User: What surface does this nanobody cover on its target, a eukaryotic ACB domain-containing protein?

Target sequence: MSLAENFEAAAAEVKTFTTKPTNEDLLALYGLYKQAKEGDNTTGKPWAVQVEASAKWNAWDSNKGITKEAAMEKYIALVADLKKKYM

Starting nanobody: EVQLVESGGGLVQPGGSLRLSCTASGMKLGIYAMGWYRQAPGNQRELAATITYQGDTDYADSVKGRFTISRDKNTVYLQMNSLKPEDTAVYYCHLAQGFIGERPTEYWGQGTQVTVSS

In silico complex, binder last:
């Protein structure tokens, strides 16, 4: 299967986790997913009082410079690790 | 139970400085923002400064360049320089504690008075 197909399969697996991941793991998944789908973050930074939006923005922005393909590979690897914790 | 305790207010001349502190107890690990709102008599409470657990900061335009917010563990500090009479207000420590996918919970301190007068 292609890298993109494996990436989408990994994203589907996250939806099947039987326990809720920690905020840290959710943010790591979110940041890599956004980098893989959209590339570098070019959006404006939200106000700090918007706690969730600010955390998500930072998680995505922390992957700036990584190619979409590299982000897909990192995402697949992260999901494989998280399955051990949440399945 | 989360509790916020402020200190450091007082009376100061224009051009002077004060440092406020706020310690949060009972916080859960996670994502949060802490900061300071202020309320002058007859006015609505307004944001002065905020800092996130990751160290991101935001300031009201009226205090930019004069106030600096910082954090050390569960304590936040507001360094207020070049104080003006219009900075006179009760300053309230504020915590917004969040979890991904949930609405944040907000907590408020009892407030500390800052008076700038000549």
């Amino acid at each position: 299967m292609s890298l993109a197909e494996n990436f989408e399969a990994a994203a589907a697996e996250v939806k099947t986790f039987t326990t809720k991941p920690t905020n840290e793991d959710l943010l790591a998944l979110y940041g890599l997913y956004k980098q893989a789908k959209e590339g570098d973050n070019t959006t404006g930074k939200p106000w700090a009082v918007q706690v969730e939006a600010s955390a998500k923005w930072n998680a995505w922005d922390s992957n700036k410079g990584i190619t979409k393909e590299a982000a897909m590979e990192k995402y697949i690897a992260l999901v494989a690790d998280l399955k051990k914790k949440y399945m | 139970e989360v509790q916020l305790v402020e200190s450091g207010g007082g009376l100061v001349q224009p051009g002077g400085s004060l440092r406020l502190s706020c310690t949060a107890s009972g916080m859960k690990l996670g994502i949060y923002a802490m900061g300071w709102y202020r309320q002058a008599p007859g006015n609505q409470r307004e944001l002065a400064a905020t800092i996130t657990y990751q160290g991101d900061t935001d300031y009201a335009d009226s205090v930019k360049g004069r106030f600096t917010i910082s954090r050390d563990k569960n304590t936040v500090y507001l360094q207020m320089n070049s104080l003006k009479p219009e900075d006179t207000a009760v300053y309230y420590c504020h915590l917004a504690q969040g979890f991904i996918g949930e609405r944040p919970t907000e907590y408020w301190g009892q407030g500390t008075q800052v008076t700038v007068s000549s």

Model: It covers a patch of helices and loops. The target's Trp47, Ala48, Val49, Val51 and Ala55 form a nonpolar stretch that meets the nanobody's CDR1, CDR2 and framework. CDR3 reaches the target's Asn23, Leu26, Leu27 and Glu52, and the target's Lys20 and Lys45 offer salt bridges. Numbering runs sequentially along each chain, without an antibody scheme.

All structures and binding effects here are computed, not measured, and reflect how a structure prediction model rates the interface.

User: What does Pro104Leu do in the binder's CDR3?

Model: It is expected to help. Proline makes no consistent contact with the target, whereas leucine reaches the target's Val51. In CDR2, the binder's Thr52 and Tyr53 also settle against Val51, and its Gln54 meets the target's Ala55. Better burial of this nonpolar patch may explain the gain, though removing proline could also relax the loop. This mutant becomes the current lead.

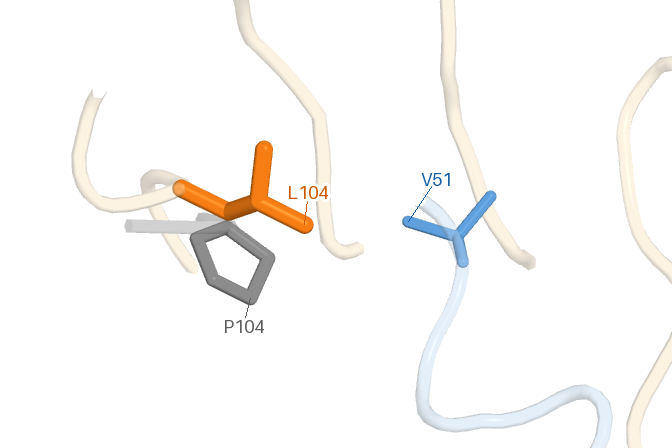
Pro104Leu beside the target's Val51, with the old side chain in gray, the new one in orange and target residues in blue. The close-ups each come from a single predicted structure, whose polar contacts are dashed; only those that persist from model to model count as bonds in the text.

User: How does Tyr32Lys in CDR1 fare?

Model: That mutant is far less likely to bind, by the model. Tyrosine only grazes the target's Val51, yet with lysine the nanobody cannot be placed reliably. So little direct contact hardly explains the loss. The ring may instead support the binder's own loops, a job that suits a flexible, charged chain poorly.

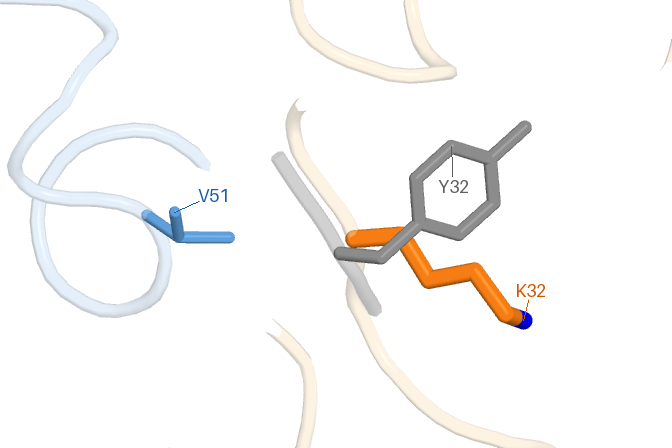
Tyr32Lys with the target's Val51.

User: What about Gly101Tyr in CDR3?

Model: The mutant is predicted to bind more tightly. Glycine contributes a backbone hydrogen bond to the target's Glu52. Tyrosine keeps that bond and lays its side chain against the target's Leu26, probably covering nonpolar surface that glycine leaves open. Although the binder's Leu104 slips away from Val51, the current lead now carries Pro104Leu/Gly101Tyr.

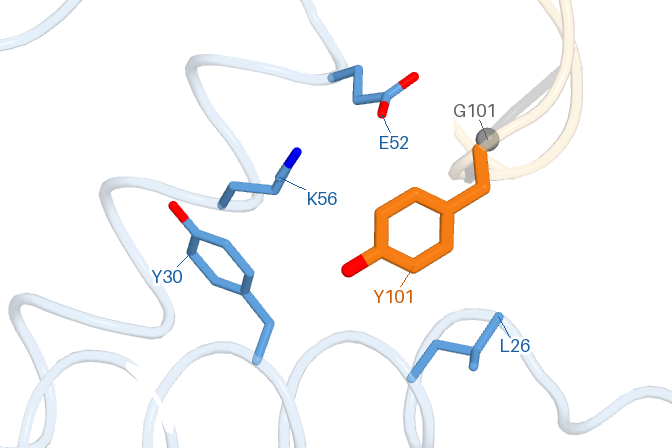
Gly101Tyr among the target's Leu26, Tyr30, Glu52 and Lys56.

User: Does Ala33Ser in CDR1 change anything?

Model: It is about level with the current lead by the score. Alanine and serine both rest against the target's Val51, so the added hydroxyl seems to fit without finding a useful partner. Alanine stays.

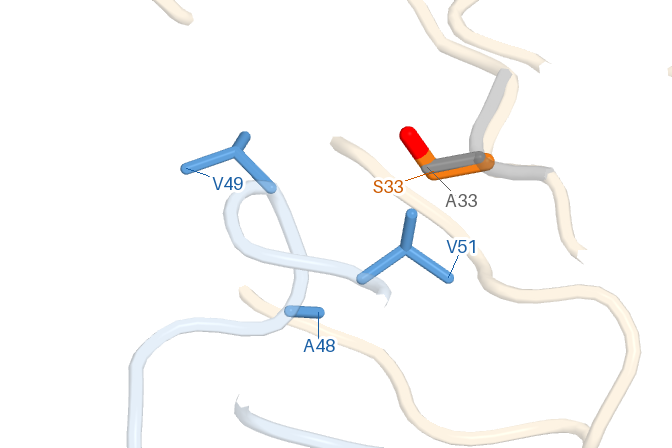
Ala33Ser near the target's Ala48, Val49 and Val51.

User: And Tyr53Glu in CDR2?

Model: This is expected to hurt badly. Tyrosine lies against the target's Val51, while glutamate finds no lasting contact. The binder's Ala33 and Thr52 also lose Val51, and its Ile31 loses Asn23. New contacts from the binder's Ile31, Gln54 and Leu104 do not make up for this. A carboxylate is probably a poor replacement for a ring beside a nonpolar side chain.

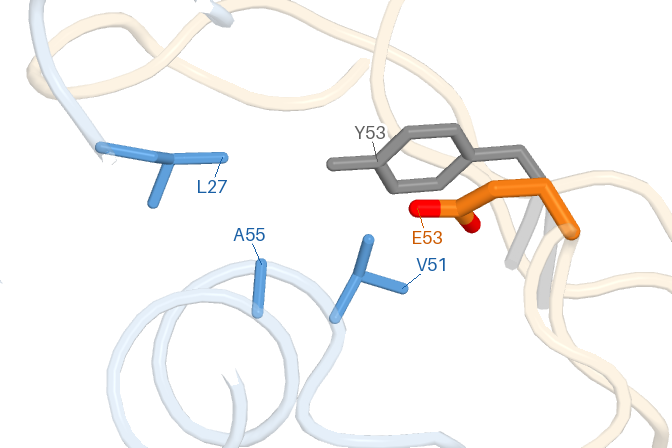
Tyr53Glu with the target's Leu27, Val51 and Ala55.

User: What happens with Asp56Leu, also in CDR2?

Model: Predicted binding is much weaker. Aspartate forms a salt bridge with the target's Lys45 and hydrogen bonds with its Ser54 and Asn58. Leucine still leans on Lys45 but can make none of those polar bonds. The binder's Ala33, Thr52 and Tyr53 also leave Val51, though Leu104 regains it and Gln54 moves against the target's Asn58. The aspartate appears to anchor the loop.

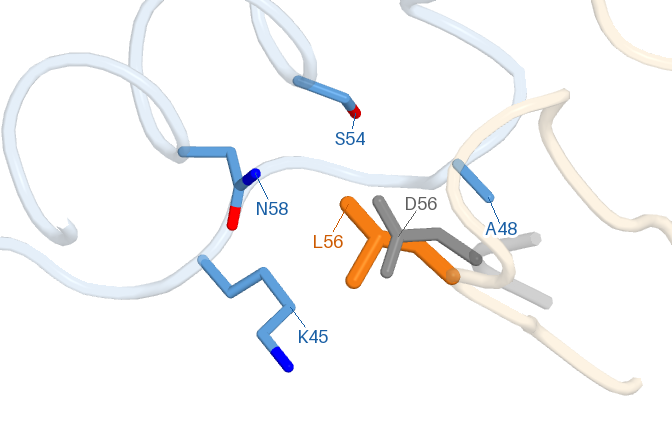
Asp56Leu among the target's Lys45, Ala48, Ser54 and Asn58.

User: Back in CDR3, how does Tyr101Val compare?

Model: It is far inferior by the score. Tyrosine provides the contact with the target's Leu26 and the backbone bond to Glu52, and with valine no dependable complex emerges. Lost bulk cannot be the whole reason, because glycine works here. Valine branches right next to the backbone and may disturb a loop shape that both glycine and tyrosine allow.

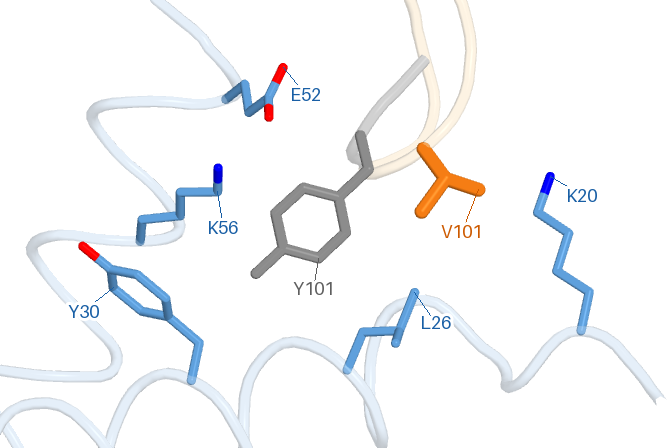
Tyr101Val with the target's Lys20, Leu26, Tyr30, Glu52 and Lys56.

User: What is the call on Tyr32Pro in CDR1?

Model: By the model, binding becomes much less likely. As with lysine, a marginal contact with the target's Val51 gives way to an uncertain placement of the whole nanobody. Proline removes the aromatic ring and restricts the backbone, and either change could unsettle CDR1.

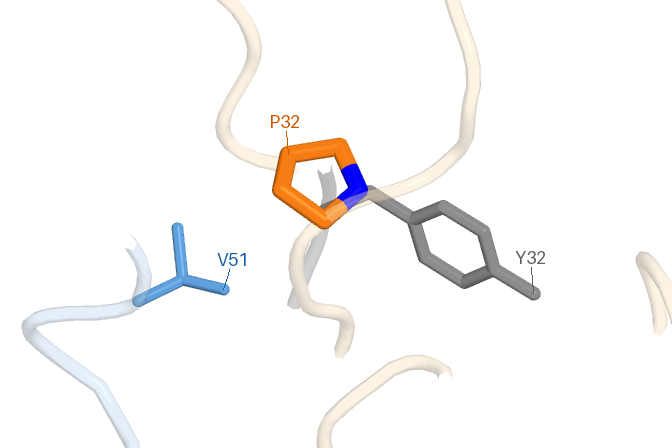
Tyr32Pro laid onto the earlier design's pose, with the target's Val51.

User: And Thr57Val in CDR2?

Model: Predicted binding is essentially unchanged. Both residues merely brush the target's Ala48. They have similar shapes, and the threonine hydroxyl appears to matter little. The current lead keeps threonine.

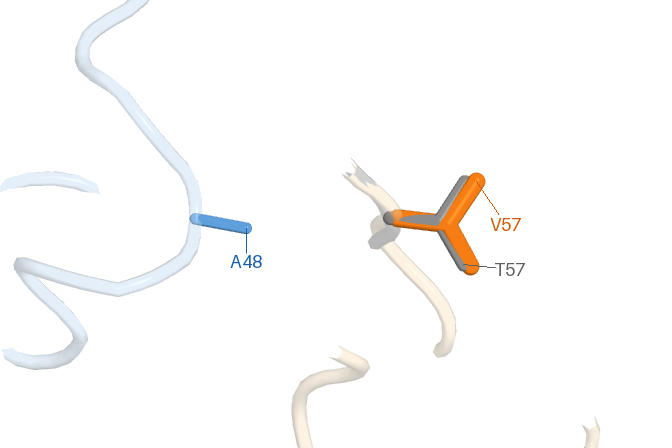
Thr57Val next to the target's Ala48.

User: What does Ile100Leu do in CDR3?

Model: The mutant is predicted to bind far more weakly. Isoleucine nestles among the target's Asn23, Leu26, Leu27, Glu52 and Lys56, and its backbone forms a hydrogen bond with Asn23. With leucine, the model cannot settle on a binding arrangement. The two are equally large and similarly nonpolar, which suggests that this site is sensitive to where the side chain branches.

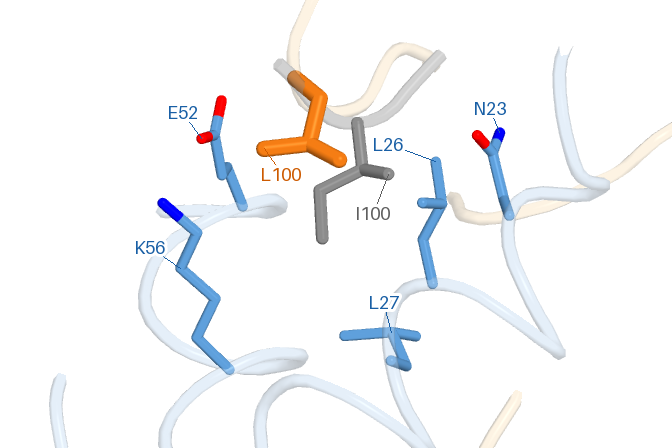
Ile100Leu among the target's Asn23, Leu26, Leu27, Glu52 and Lys56.

User: How about Leu104Tyr in the same loop?

Model: A large loss is expected. Leucine only skims the target's Val51 in the current lead, and tyrosine presses against both Val51 and Glu52. In CDR2, however, Thr52 loses Val51, Gln54 loses Ala55, and Asp56 loses its hydrogen bond to the target's Ser54. The larger ring may nudge the nanobody out of position, so more contact at one residue can mean a poorer fit overall.

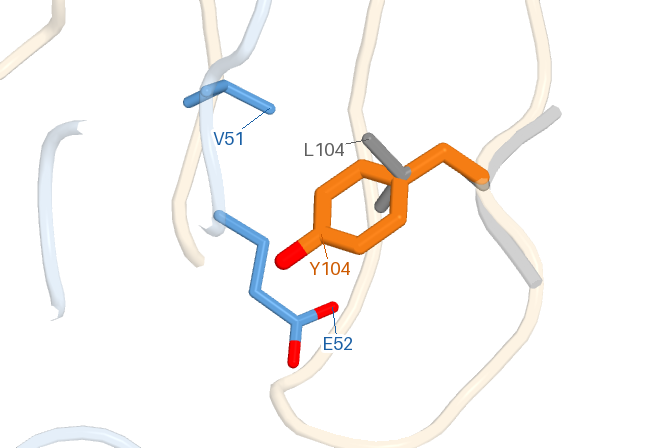
Leu104Tyr beside the target's Val51 and Glu52.

User: What comes of Tyr32Phe in CDR1?

Model: It is about as likely to bind as the current lead, by the model. Phenylalanine touches the target's Val51 as lightly as tyrosine does. Together with the lysine and proline results, this suggests that the ring matters and the hydroxyl is dispensable. Tyrosine is retained.

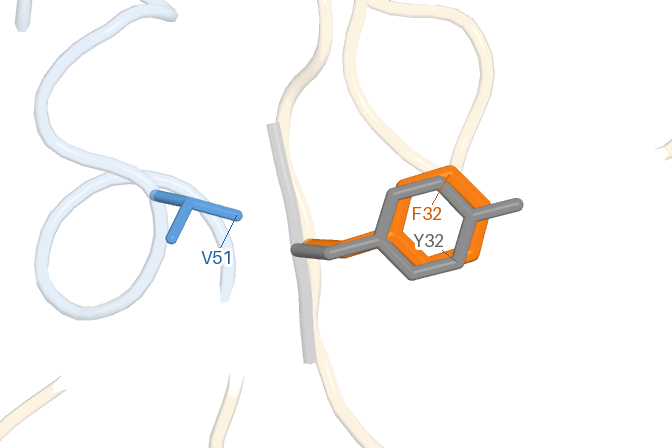
Tyr32Phe with the target's Val51.

User: And Gly30Ser, nearby in CDR1?

Model: By the score, it is greatly inferior. Either residue sits at the fringe of the target's Asn23, so the local contact explains little. Elsewhere, the binder's Ile31 loses Glu52 and its Ala33 and Thr52 lose Val51, while its Tyr101 picks up the target's Lys20. Glycine may permit a backbone turn that serine resists.

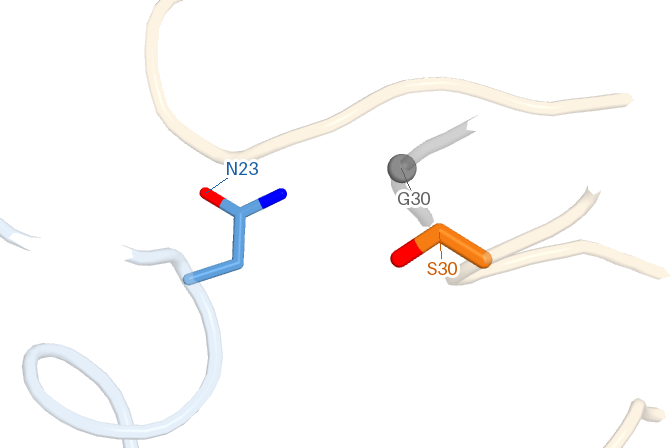
Gly30Ser near the target's Asn23.

User: What is the effect of Asp58Trp in CDR2?

Model: It is expected to hurt. Aspartate lies against the target's Trp47 and Ala48 and forms a hydrogen bond to the Ala48 backbone. Tryptophan contacts Trp47 and Val49 but gives up Ala48 and that bond. The binder's Gly98 gains a backbone hydrogen bond to the target's Asn23, apparently too little to compensate. Even beside nonpolar residues, an exposed backbone can favor a polar partner.

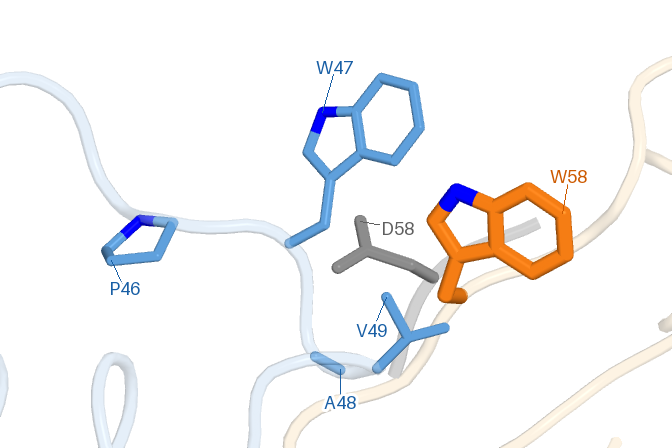
Asp58Trp with the target's Pro46, Trp47, Ala48 and Val49.

User: How does Ile31Thr in CDR1 do?

Model: Much weaker binding is predicted. Isoleucine spans the target's Asn23, Val51 and Glu52, and with threonine the position of the nanobody becomes unreliable. Threonine keeps the branching but is shorter and more polar, so it probably cannot fill the same space.

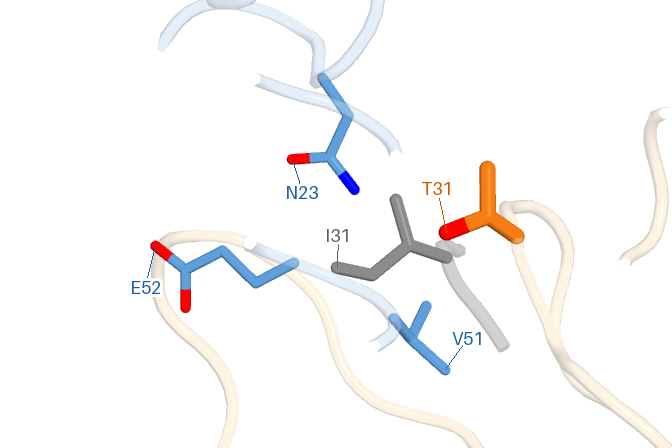
Ile31Thr among the target's Asn23, Val51 and Glu52.

User: What about Thr52Asn in CDR2?

Model: This mutant is superior by the score. Threonine rests against the target's Ala48 and Val51. Asparagine gives up Val51, stays against Ala48, and adds hydrogen bonds to the Ala48 backbone and the target's Ser54. Its amide can both donate and accept, which plausibly suits these partners. The binder's Leu104 regains Val51, while its Ala33 loses Val51 and its Asp58 no longer lies as closely against Ala48. The mutation joins the current lead.

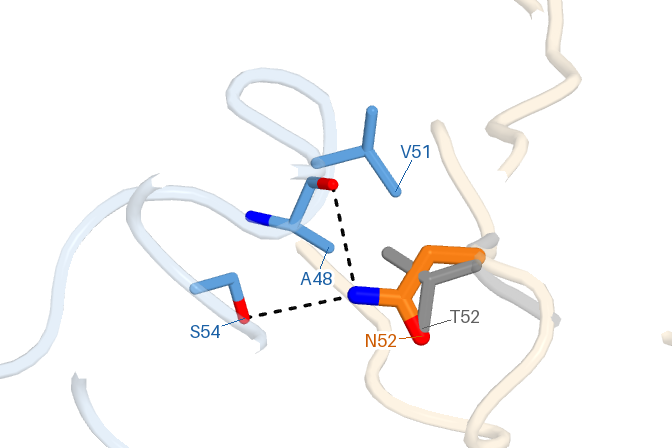
Thr52Asn with the target's Ala48, Val51 and Ser54.

User: Which design comes out best overall?

Model: The one carrying Thr52Asn/Gly101Tyr/Pro104Leu. It is predicted to bind much more tightly than the starting nanobody, and its interface is modelled with confidence.

Final sequence: EVQLVESGGGLVQPGGSLRLSCTASGMKLGIYAMGWYRQAPGNQRELAATINYQGDTDYADSVKGRFTISRDKNTVYLQMNSLKPEDTAVYYCHLAQGFIYERLTEYWGQGTQVTVSS

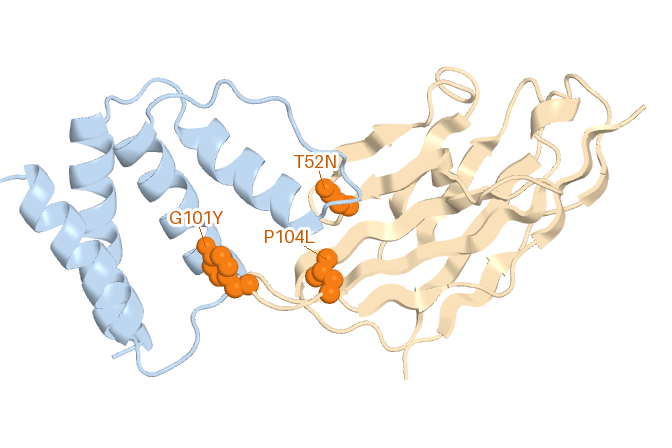
The whole final complex, with the target in pale blue, the binder in pale orange and the side chains that differ from the start as orange spheres.

User: So what does this target want from a binder?

Model: The predictions favor closely fitted nonpolar side chains alongside specific polar bonds. In CDR3, they favor Ile100 against the target's Asn23, Leu26 and Leu27, and Tyr101 over Leu26 with its backbone bonded to Glu52. Around the target's Val51, they favor the binder's Ile31, an aromatic Tyr53 and a medium-sized Leu104.

The polar side of CDR2 does best with Asn52 and Asp58 bonding to the target's Ala48 backbone, and Asp56 engaging its Lys45, Ser54 and Asn58. The binder's Glu102 salt bridge to Lys20 and its Leu47 and Thr50 contacts with Val49 are present from start to finish, though no mutation tests them.

Within the binder, Gly30 and an aromatic ring at 32 are favored despite little direct contact, while positions 33 and 57 tolerate the small swaps tried. The predictions argue against a negative charge at 53, nonpolar replacements for the aspartates at 56 and 58, a bulky ring at 104, and even modest-looking changes of shape or branching, such as threonine at 31, leucine at 100 or valine at 101.